A nanobody against methylglyoxal reductase

An arginine sits on a loop of our target, offering a positive charge at its tip and a long stem to lean against. Aromatic and acidic residues complete the site. The protein is methylglyoxal reductase, also called 2,5-diketo-D-gluconic acid reductase B.

Here is the target: MTIPAFGVGTFRLTGQVVIDSVRNALDVGYRAIDTAQIYNNEAEVGQAIAESGIDRDALFITTKIWVDNYAKDKLIPSLQESLKKLRTDYVDLTLIHWPAPGNGVGVDEFMTALAEAKAQGLSRQIGISNFPIAETQAAMAAVGKDQIATNQIELSPYLQSPKLVSFLKQQNIAITSYMTLAYGKILKDKVINAIAQRHQATPAQVALAWALQSGFSVIPSSTKRENLASNLLAQQLTLTQADMAEIAGLDRGGREVSPDGLAARWDD

And here is the starting nanobody: EVQLVESGGGLVQAGGSLRLSCVASGITIGVDITAWYRQPPGNERDWVATIWFNYTFYADSVKGRFTVSRDNAKNTLYLQMNSLEPEDTATYYCWDNNEKIWGQGTLVTVSS

Predicted complex (target, then binder):
């Protein structure tokens, strides 16, 4: 089963806001939805999905195991609680949210527990998030590289992580980009706006098209129906080789999310 | 316009307690990462504690002694420091990840 190229993210959205966002996303054509245990929104996401009337088989749902639940006796029960909130018997993808070195639960333990969740049919695919090269190699050693569906990492025109991206592509591990718009900072970038003007597109569409053409799946979020619809149109935008080269020049190691206590040492 | 202001520092004897506050203006302390760091005299800034959503995590050196919390109605981040030791002497800074800003800092001195 392939990771969808385009989904809707729910980071920082809760309550009625996330219900409305997921409802609007489904209405305009999204079929992949990304959430996590820590977002405190799985129940609201499940409500919006249930109210949509869309067949479960037409949806790709991702959630993520929070660091408190990495122990082998906690991981599966926590995923079962997530499934209850999401109102489904399974998710399409479950990720380990952070490597969390020093958490007290090693990679072998939590990856083996995650693989058992897949074997029980709670998750159709499993993967990792925020794993640098060494941590990805440890996960591959624990469960086999063919068991890791994706590594979801921060990627934007300001943070292109060429070492990690090259490694993941070499291992045939899919890449999912989060924070593709760098908290909206990309929308104000002069180079991105110049490219957008040449294509009669939005700066958000340019950044998303860059990520898609780089081989990444994307999960942008918005509270506005118009932006959800507009972002989806990035799939129709083709950037030229010159455009891609200009965007490559924007890489500046501009990491937005690397919390101490959760992140491991980055390669880039 | 965007500002973090720490307060509550001071001189305290070893074994004592202090509560630090970080009041935000021009931003909302919310679901994004907000953290406390400290800079001991003559040293680099060290991570102390983070709050993200309803989850908290701590550096090993402060676990069990320090507690981070947030009051969203007052737009304020707190650090409760108990069982203070001389090595906790530092200027303590509040950090907002979304805006990438620091407060001005508040000095904590722990005497033996």
């Amino acid at each position: 089963m392939t990771i969808p190229a385009f989904g809707v993210g729910t980071f920082r959205l809760t309550g009625q806001v996330v219900i409305d966002s997921v409802r609007n996303a489904l209405d305009v054509g999204y079929r992949a939805i990304d959430t996590a245990q820590i977002y405190n929104n799985e129940a609201e996401v499940g409500q919006a999905i249930a109210e949509s009337g869309i067949d479960r088989d037409a949806l790709f749902i991702t959630t993520k195991i929070w660091v408190d639940n990495y122990a082998k006796d906690k991981l599966i029960p926590s995923l079962q609680e997530s499934l209850k909130k999401l109102r489904t018997d399974y998710v399409d993808l479950t990720l380990i949210h952070w490597p969390a070195p020093g958490n007290g639960v090693g990679v072998d333990e939590f990856m083996t527990a995650l693989a058992e969740a897949k074997a029980q049919g709670l998750s159709r695919q499993i993967g990792i998030s925020n794993f640098p090269i060494a941590e990805t190699q440890a996960a591959m050693a624990a469960v086999g590289k063919d068991q890791i569906a994706t590594n979801q990492i921060e990627l934007s025109p300001y943070l292109q992580s060429p070492k990690l991206v090259s490694f993941l592509k070499q291992q045939n591990i899919a890449i999912t980009s989060y924070m593709t718009l760098a908290y909206g900072k990309i929308l104000k970038d002069k180079v991105i706006n110049a490219i957008a003007q040449r294509h009669q597109a939005t700066p958000a569409q340019v950044a998303l098209a860059w990520a898609l053409q780089s081989g990444f799946s994307v999960i942008p979020s918005s509270t506005k129906r118009e932006n959800l619809a507009s972002n989806l149109l990035a799939q129709q935008l083709t950037l030229t080789q010159a455009d891609m080269a200009e965007i490559a020049g924007l890489d500046r190691g501009g990491r937005e999310v690397s919390p101490d206590g959760l992140a491991a040492r980055w390669d880039d | 316009e965007v500002q973090l202001v720490e307060s509550g520092g001071g001189l305290v004897q070893a074994g004592g307690s202090l509560r630090l506050s970080c009041v935000a203006s021009g931003i909302t302390i919310g679901v994004d990462i907000t953290a406390w760091y400290r800079q001991p005299p003559g040293n680099e800034r060290d991570w102390v504690a983070t709050i993200w959503f309803n989850y908290t995590f701590y550096a090993d050196s402060v676990k069990g002694r320090f507690t981070v919390s947030r009051d969203n109605a007052k737009n304020t981040l707190y650090l409760q420091m108990n069982s203070l030791e001389p090595e906790d002497t530092a200027t303590y800074y509040c950090w907002d990840n979304n805006e990438k800003i620091w407060g001005q800092g508040t000095l904590v001195t722990v005497s033996s």

Positions run sequentially along each chain, without antibody numbering. Every structure and every change in binding comes from computation, and none has been confirmed by measurement.

The arginine is the target's R12, paired with binder D32. The binder's CDR2 loop lays aromatic rings against target F11, I38, Y39, W66 and L262, while its CDR3 and framework meet the target loop carrying E256 and D260. We compare each variant with the working design, the best so far.

We begin with D32→N and W52→Q, which probably leave the binder holding the target far less tightly. No reliable pose emerges. Asparagine lacks the charge that pairs with target R12, and glutamine lacks the broad ring that covers target F11, W66, W98, P259 and L262. Either loss could matter.

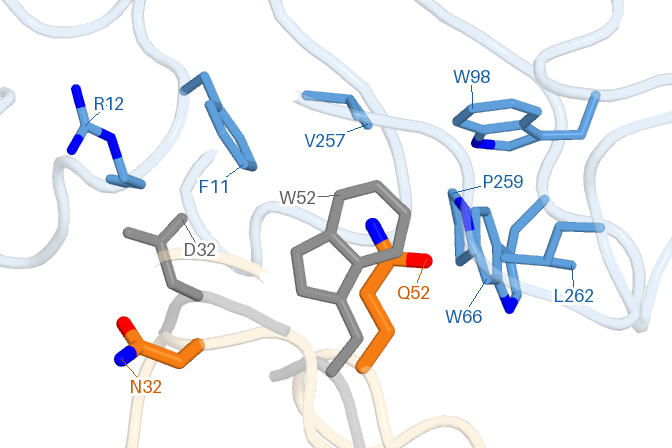
W52→Q and D32→N near target F11, R12 and W66, with old side chains gray, new ones orange and target residues blue. Throughout, dashed lines are the polar contacts of just the one model drawn; the text follows the consensus of the predictions, so the two can differ.

The variant with N54→S and F57→L is predicted to engage the target far less strongly than the working design, and its placement is uncertain. Binder N54 only grazes target N40, whereas F57 rests on target L262. That makes the ring the likelier loss, though we cannot separate the two.

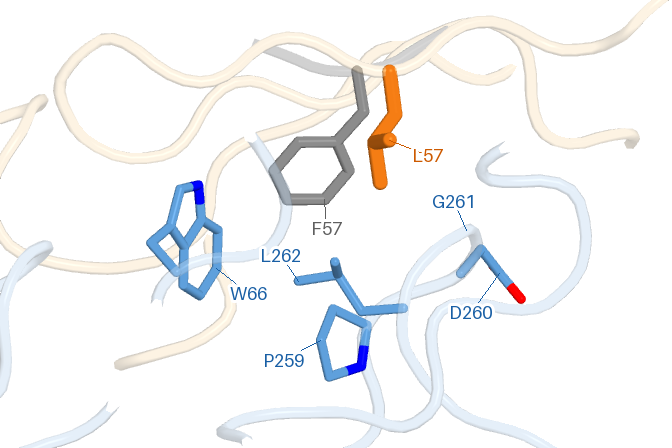
F57→L beside target W66 and the loop from P259 to L262.

T28→S with N98→F is one to drop, with weaker predicted binding. Position 28 in CDR1 stays clear of the target. In CDR3, the new phenylalanine reaches target F11, M179, Y183 and V257, and binder E99 gains a hydrogen bond to Y183. But binder D32 loses its bond to that tyrosine and F53 leaves F11, so the new contacts may come at the expense of old ones.

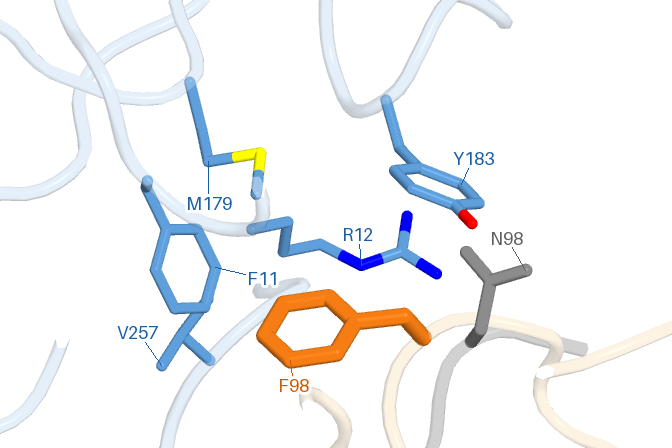
N98→F among target F11, R12, M179, Y183 and V257.

For I33→L with W52→Y, the computed consequence is a large loss, with no dependable model of the complex. Binder I33 lies against target P259, which W52 also touches. Moving one side chain's branch while shrinking the other's ring may spoil their shared fit.

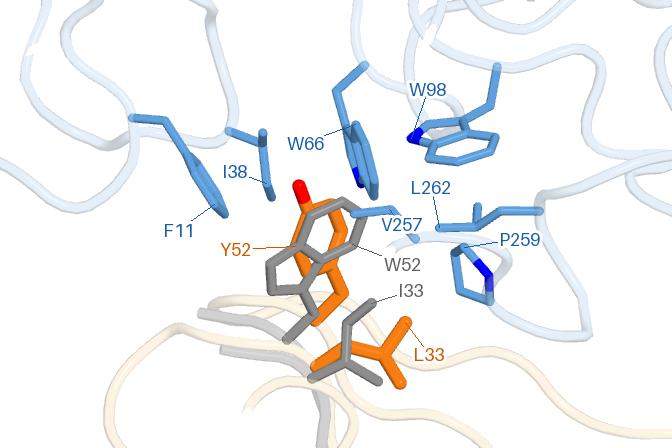
W52→Y and I33→L near target F11, W66 and P259.

Once we introduce F53→L and Y55→F, binding is expected to fall sharply, and the binder finds no convincing position. Leucine offers less surface to target F11, I38 and Y39. Phenylalanine at 55 keeps a ring for target W66 and V67, but lacks the hydroxyl that bonds to target D68.

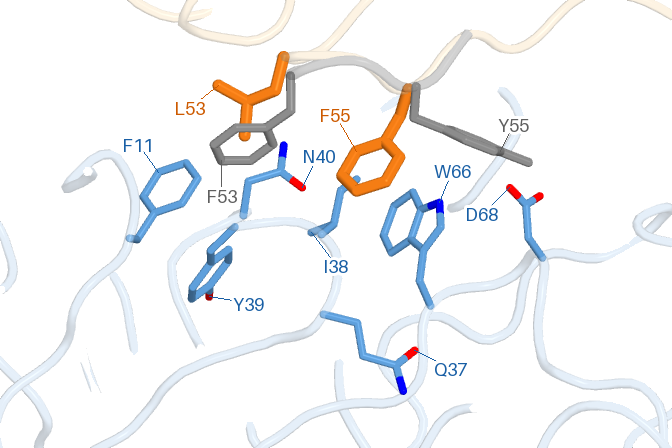
Y55→F and F53→L, laid onto the earlier design's pose, near target F11, I38, Y39, W66 and D68.

Following I33→V and F57→L, the complex shows badly impaired predicted binding and no trustworthy geometry. Both substitutions trim hydrophobic side chains that meet the same target loop, at P259 and L262. Leucine at 57 has now fared poorly twice, though never alone.

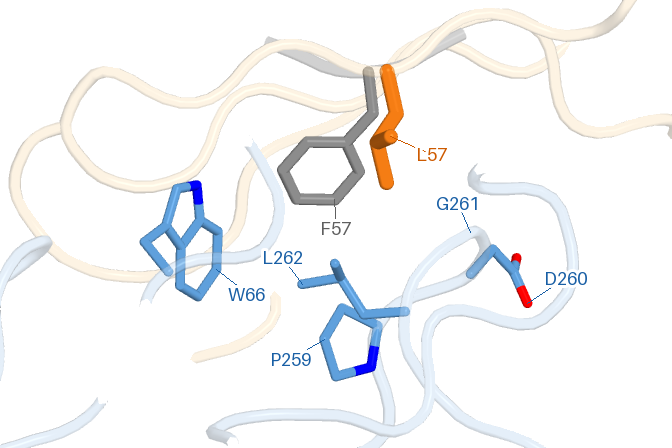
F57→L with target P259, D260, G261 and L262.

I33→L with N98→D probably leaves the binder much more loosely attached, again without a clear pose. Binder N98 only brushes target R12 and Y183. An aspartate might seem suited to the arginine, but binder D32 already supplies a negative charge there. Leucine's altered fit on target P259 is another suspect.

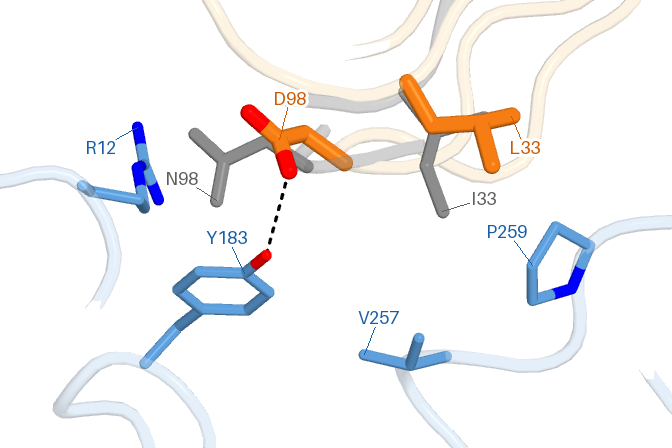
N98→D and I33→L near target R12, Y183 and P259.

The V31→Y and Y55→R variant is modelled as engaging the target far less strongly, with its orientation unresolved. A large ring replaces the valine against target R12. Arginine at 55 could in principle pair with target D68, but may be a poor cover for target I38, W66 and V67.

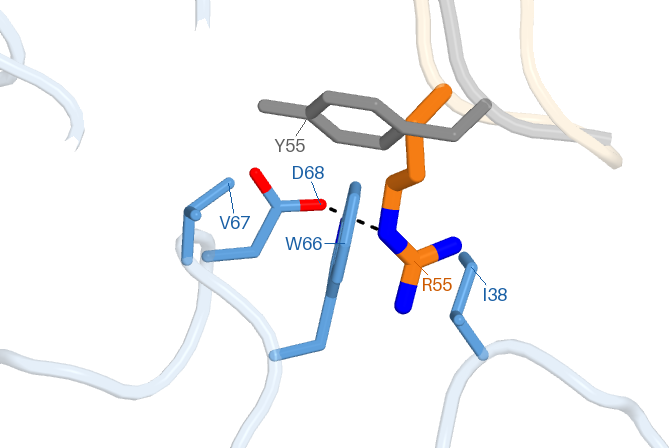
Y55→R beside target I38, W66, V67 and D68.

Y55→W with F57→I is a keeper, predicted to bind better. Tryptophan retains target W66, V67 and the hydrogen bond to D68, and reaches L262, which F57 used to cover. Isoleucine meets target G261 instead, so the larger ring may be taking over its neighbour's job. Binder T50 gains a bond to the backbone of target D260, although D32 loses its bond to target Y183, and W52 trades target W98 and P259 for Y39. This becomes the working design.

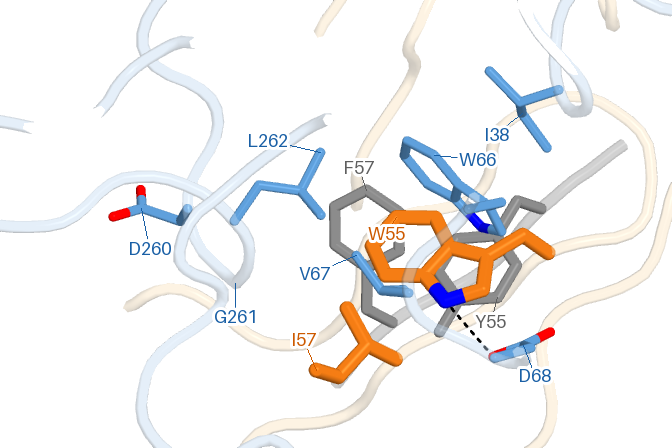
Y55→W and F57→I with target W66, V67, D68, G261 and L262.

For W52→L with N98→F, the computed consequence is a large gain, and we carry both forward. Leucine keeps target I38 and W66 while releasing F11 and Y39. Phenylalanine lies against target R12 and Y183, giving up the hydrogen bond that N98 now makes to Y183. Binder D32 recovers its own bond there and settles against target F11. Perhaps the smaller residue at 52 lets these neighbours fit together, which could explain why N98→F fares differently here than earlier.

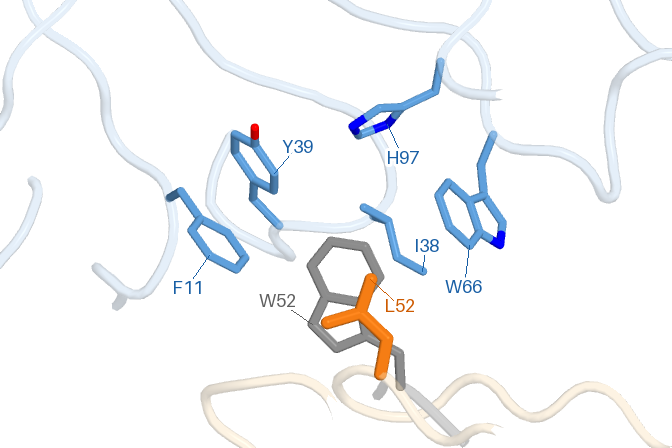
W52→L beside target F11, I38, Y39 and W66.

Once F53→Y and I57→G are in place, binding is expected to increase, so both join the working design. Tyrosine preserves the packing on target F11, I38 and Y39 and adds a hydrogen bond to the backbone of target R12, a plausible source of the gain. Binder V31 also leans on R12, while L52 and W55 lose touch with target I38. Glycine gives up target G261, so position 57 apparently needs no side chain in this setting.

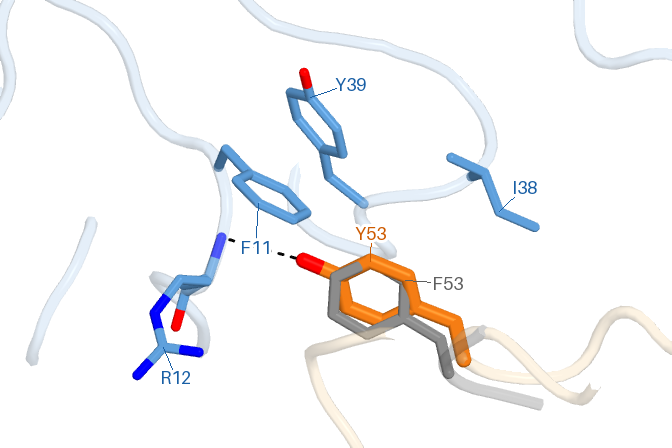
F53→Y with target F11, R12, I38 and Y39.

Following D32→G and Y53→H, the complex shows impaired predicted binding. Glycine abandons the salt bridge to target R12 and the contacts with F11 and Y183. Histidine keeps target I38 and Y39 and bonds to N40, but leaves F11 and the R12 backbone. Binder K100 also loses its salt bridge to target E256. The new bond seems too little compensation.

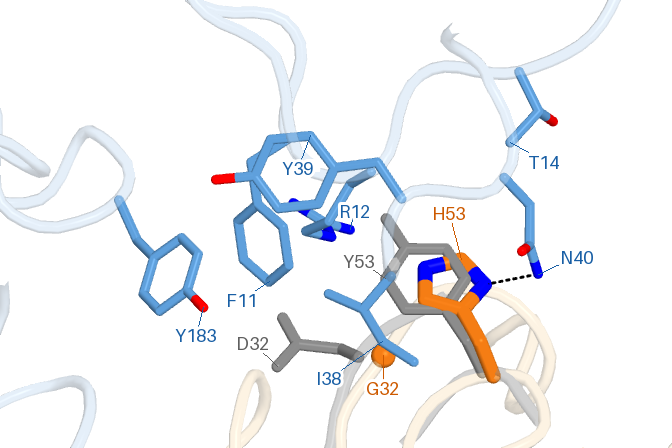
Y53→H and D32→G near target F11, R12, Y39, N40 and Y183.

L52→W with F98→Y probably leaves the binder holding on about as tightly, so the working design stands. Tryptophan exchanges target W66 for F11, W98, V257, P259 and L262, while tyrosine sits on target R12 and Y183 as phenylalanine does. Binder D32 loses target F11, and N97 loses a bond to Y183. Gains and losses may cancel, and leucine at 52 is evidently not the only option.

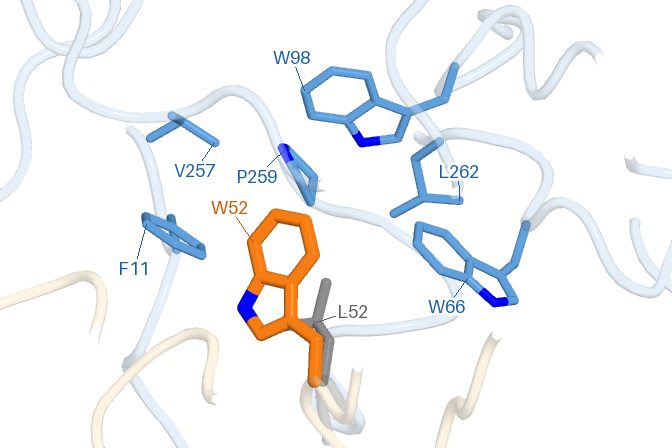
L52→W among target F11, W66, W98, V257, P259 and L262.

The V31→Y and K100→Y variant is predicted to engage the target far less strongly, and we set it aside. Tyrosine 31 keeps target R12 and adds a hydrogen bond to T14. Tyrosine 100, however, makes no lasting contact, where lysine holds target E256 by both charge and backbone. Binder F98 spreads toward target F11, M179 and V257, while D32 and N97 lose their bonds to Y183. Losing the lysine is a plausible cause, but both variants containing V31→Y fare badly.

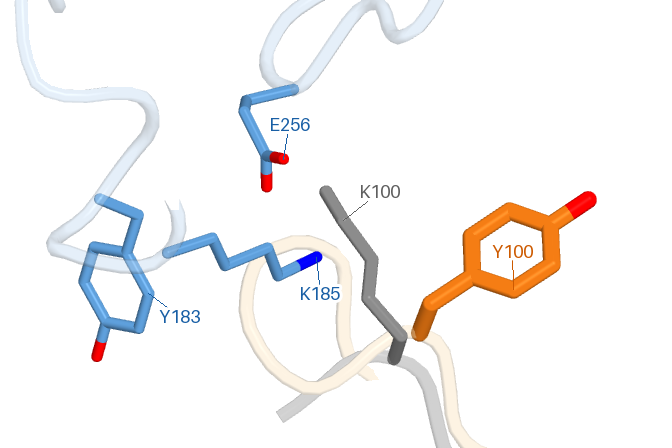
K100→Y near target Y183, K185 and E256.

The best design overall carries W52→L, F53→Y, Y55→W, F57→G and N98→F. It has a confidently modelled interface and far better predicted binding than the start.

Its sequence is: EVQLVESGGGLVQAGGSLRLSCVASGITIGVDITAWYRQPPGNERDWVATILYNWTGYADSVKGRFTVSRDNAKNTLYLQMNSLEPEDTATYYCWDNFEKIWGQGTLVTVSS

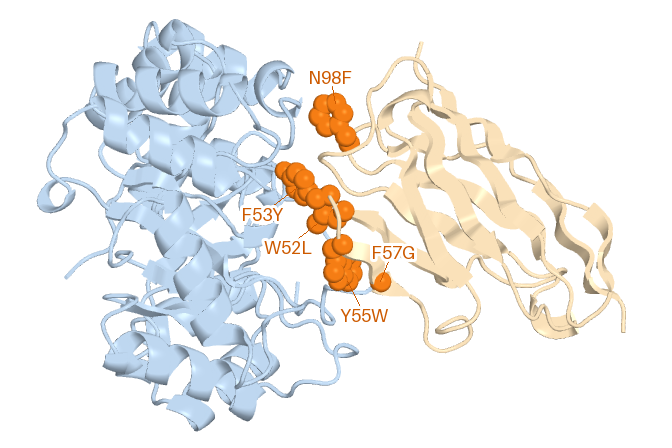
The whole final complex, with the target pale blue, the binder pale orange and side chains that differ from the start as orange spheres.

So what does this target want? Since substitutions come in pairs, individual preferences remain inferences. The predictions favor a charged partner at each of two spots, binder D32 for target R12 and binder K100 for target E256. They favor tyrosine at binder 53, covering target F11, I38 and Y39 while bonding to the R12 backbone, and tryptophan at 55, spanning target W66 to L262. Position 52 takes leucine or tryptophan, and in the improved design 98 takes phenylalanine or tyrosine against target R12 and Y183, while 57 can be glycine.

The favored design also keeps binder V31 on target R12, I33 on P259, N97 bonded to Y183 and E256, and Y37, W47 and T50 around D260. The predictions argue against removing either charge, reshaping I33, enlarging V31, or putting non-aromatic residues at 53 or 55. Be wary, too, of extra contacts that displace the hydrogen bonds to target Y183 without offering enough in return.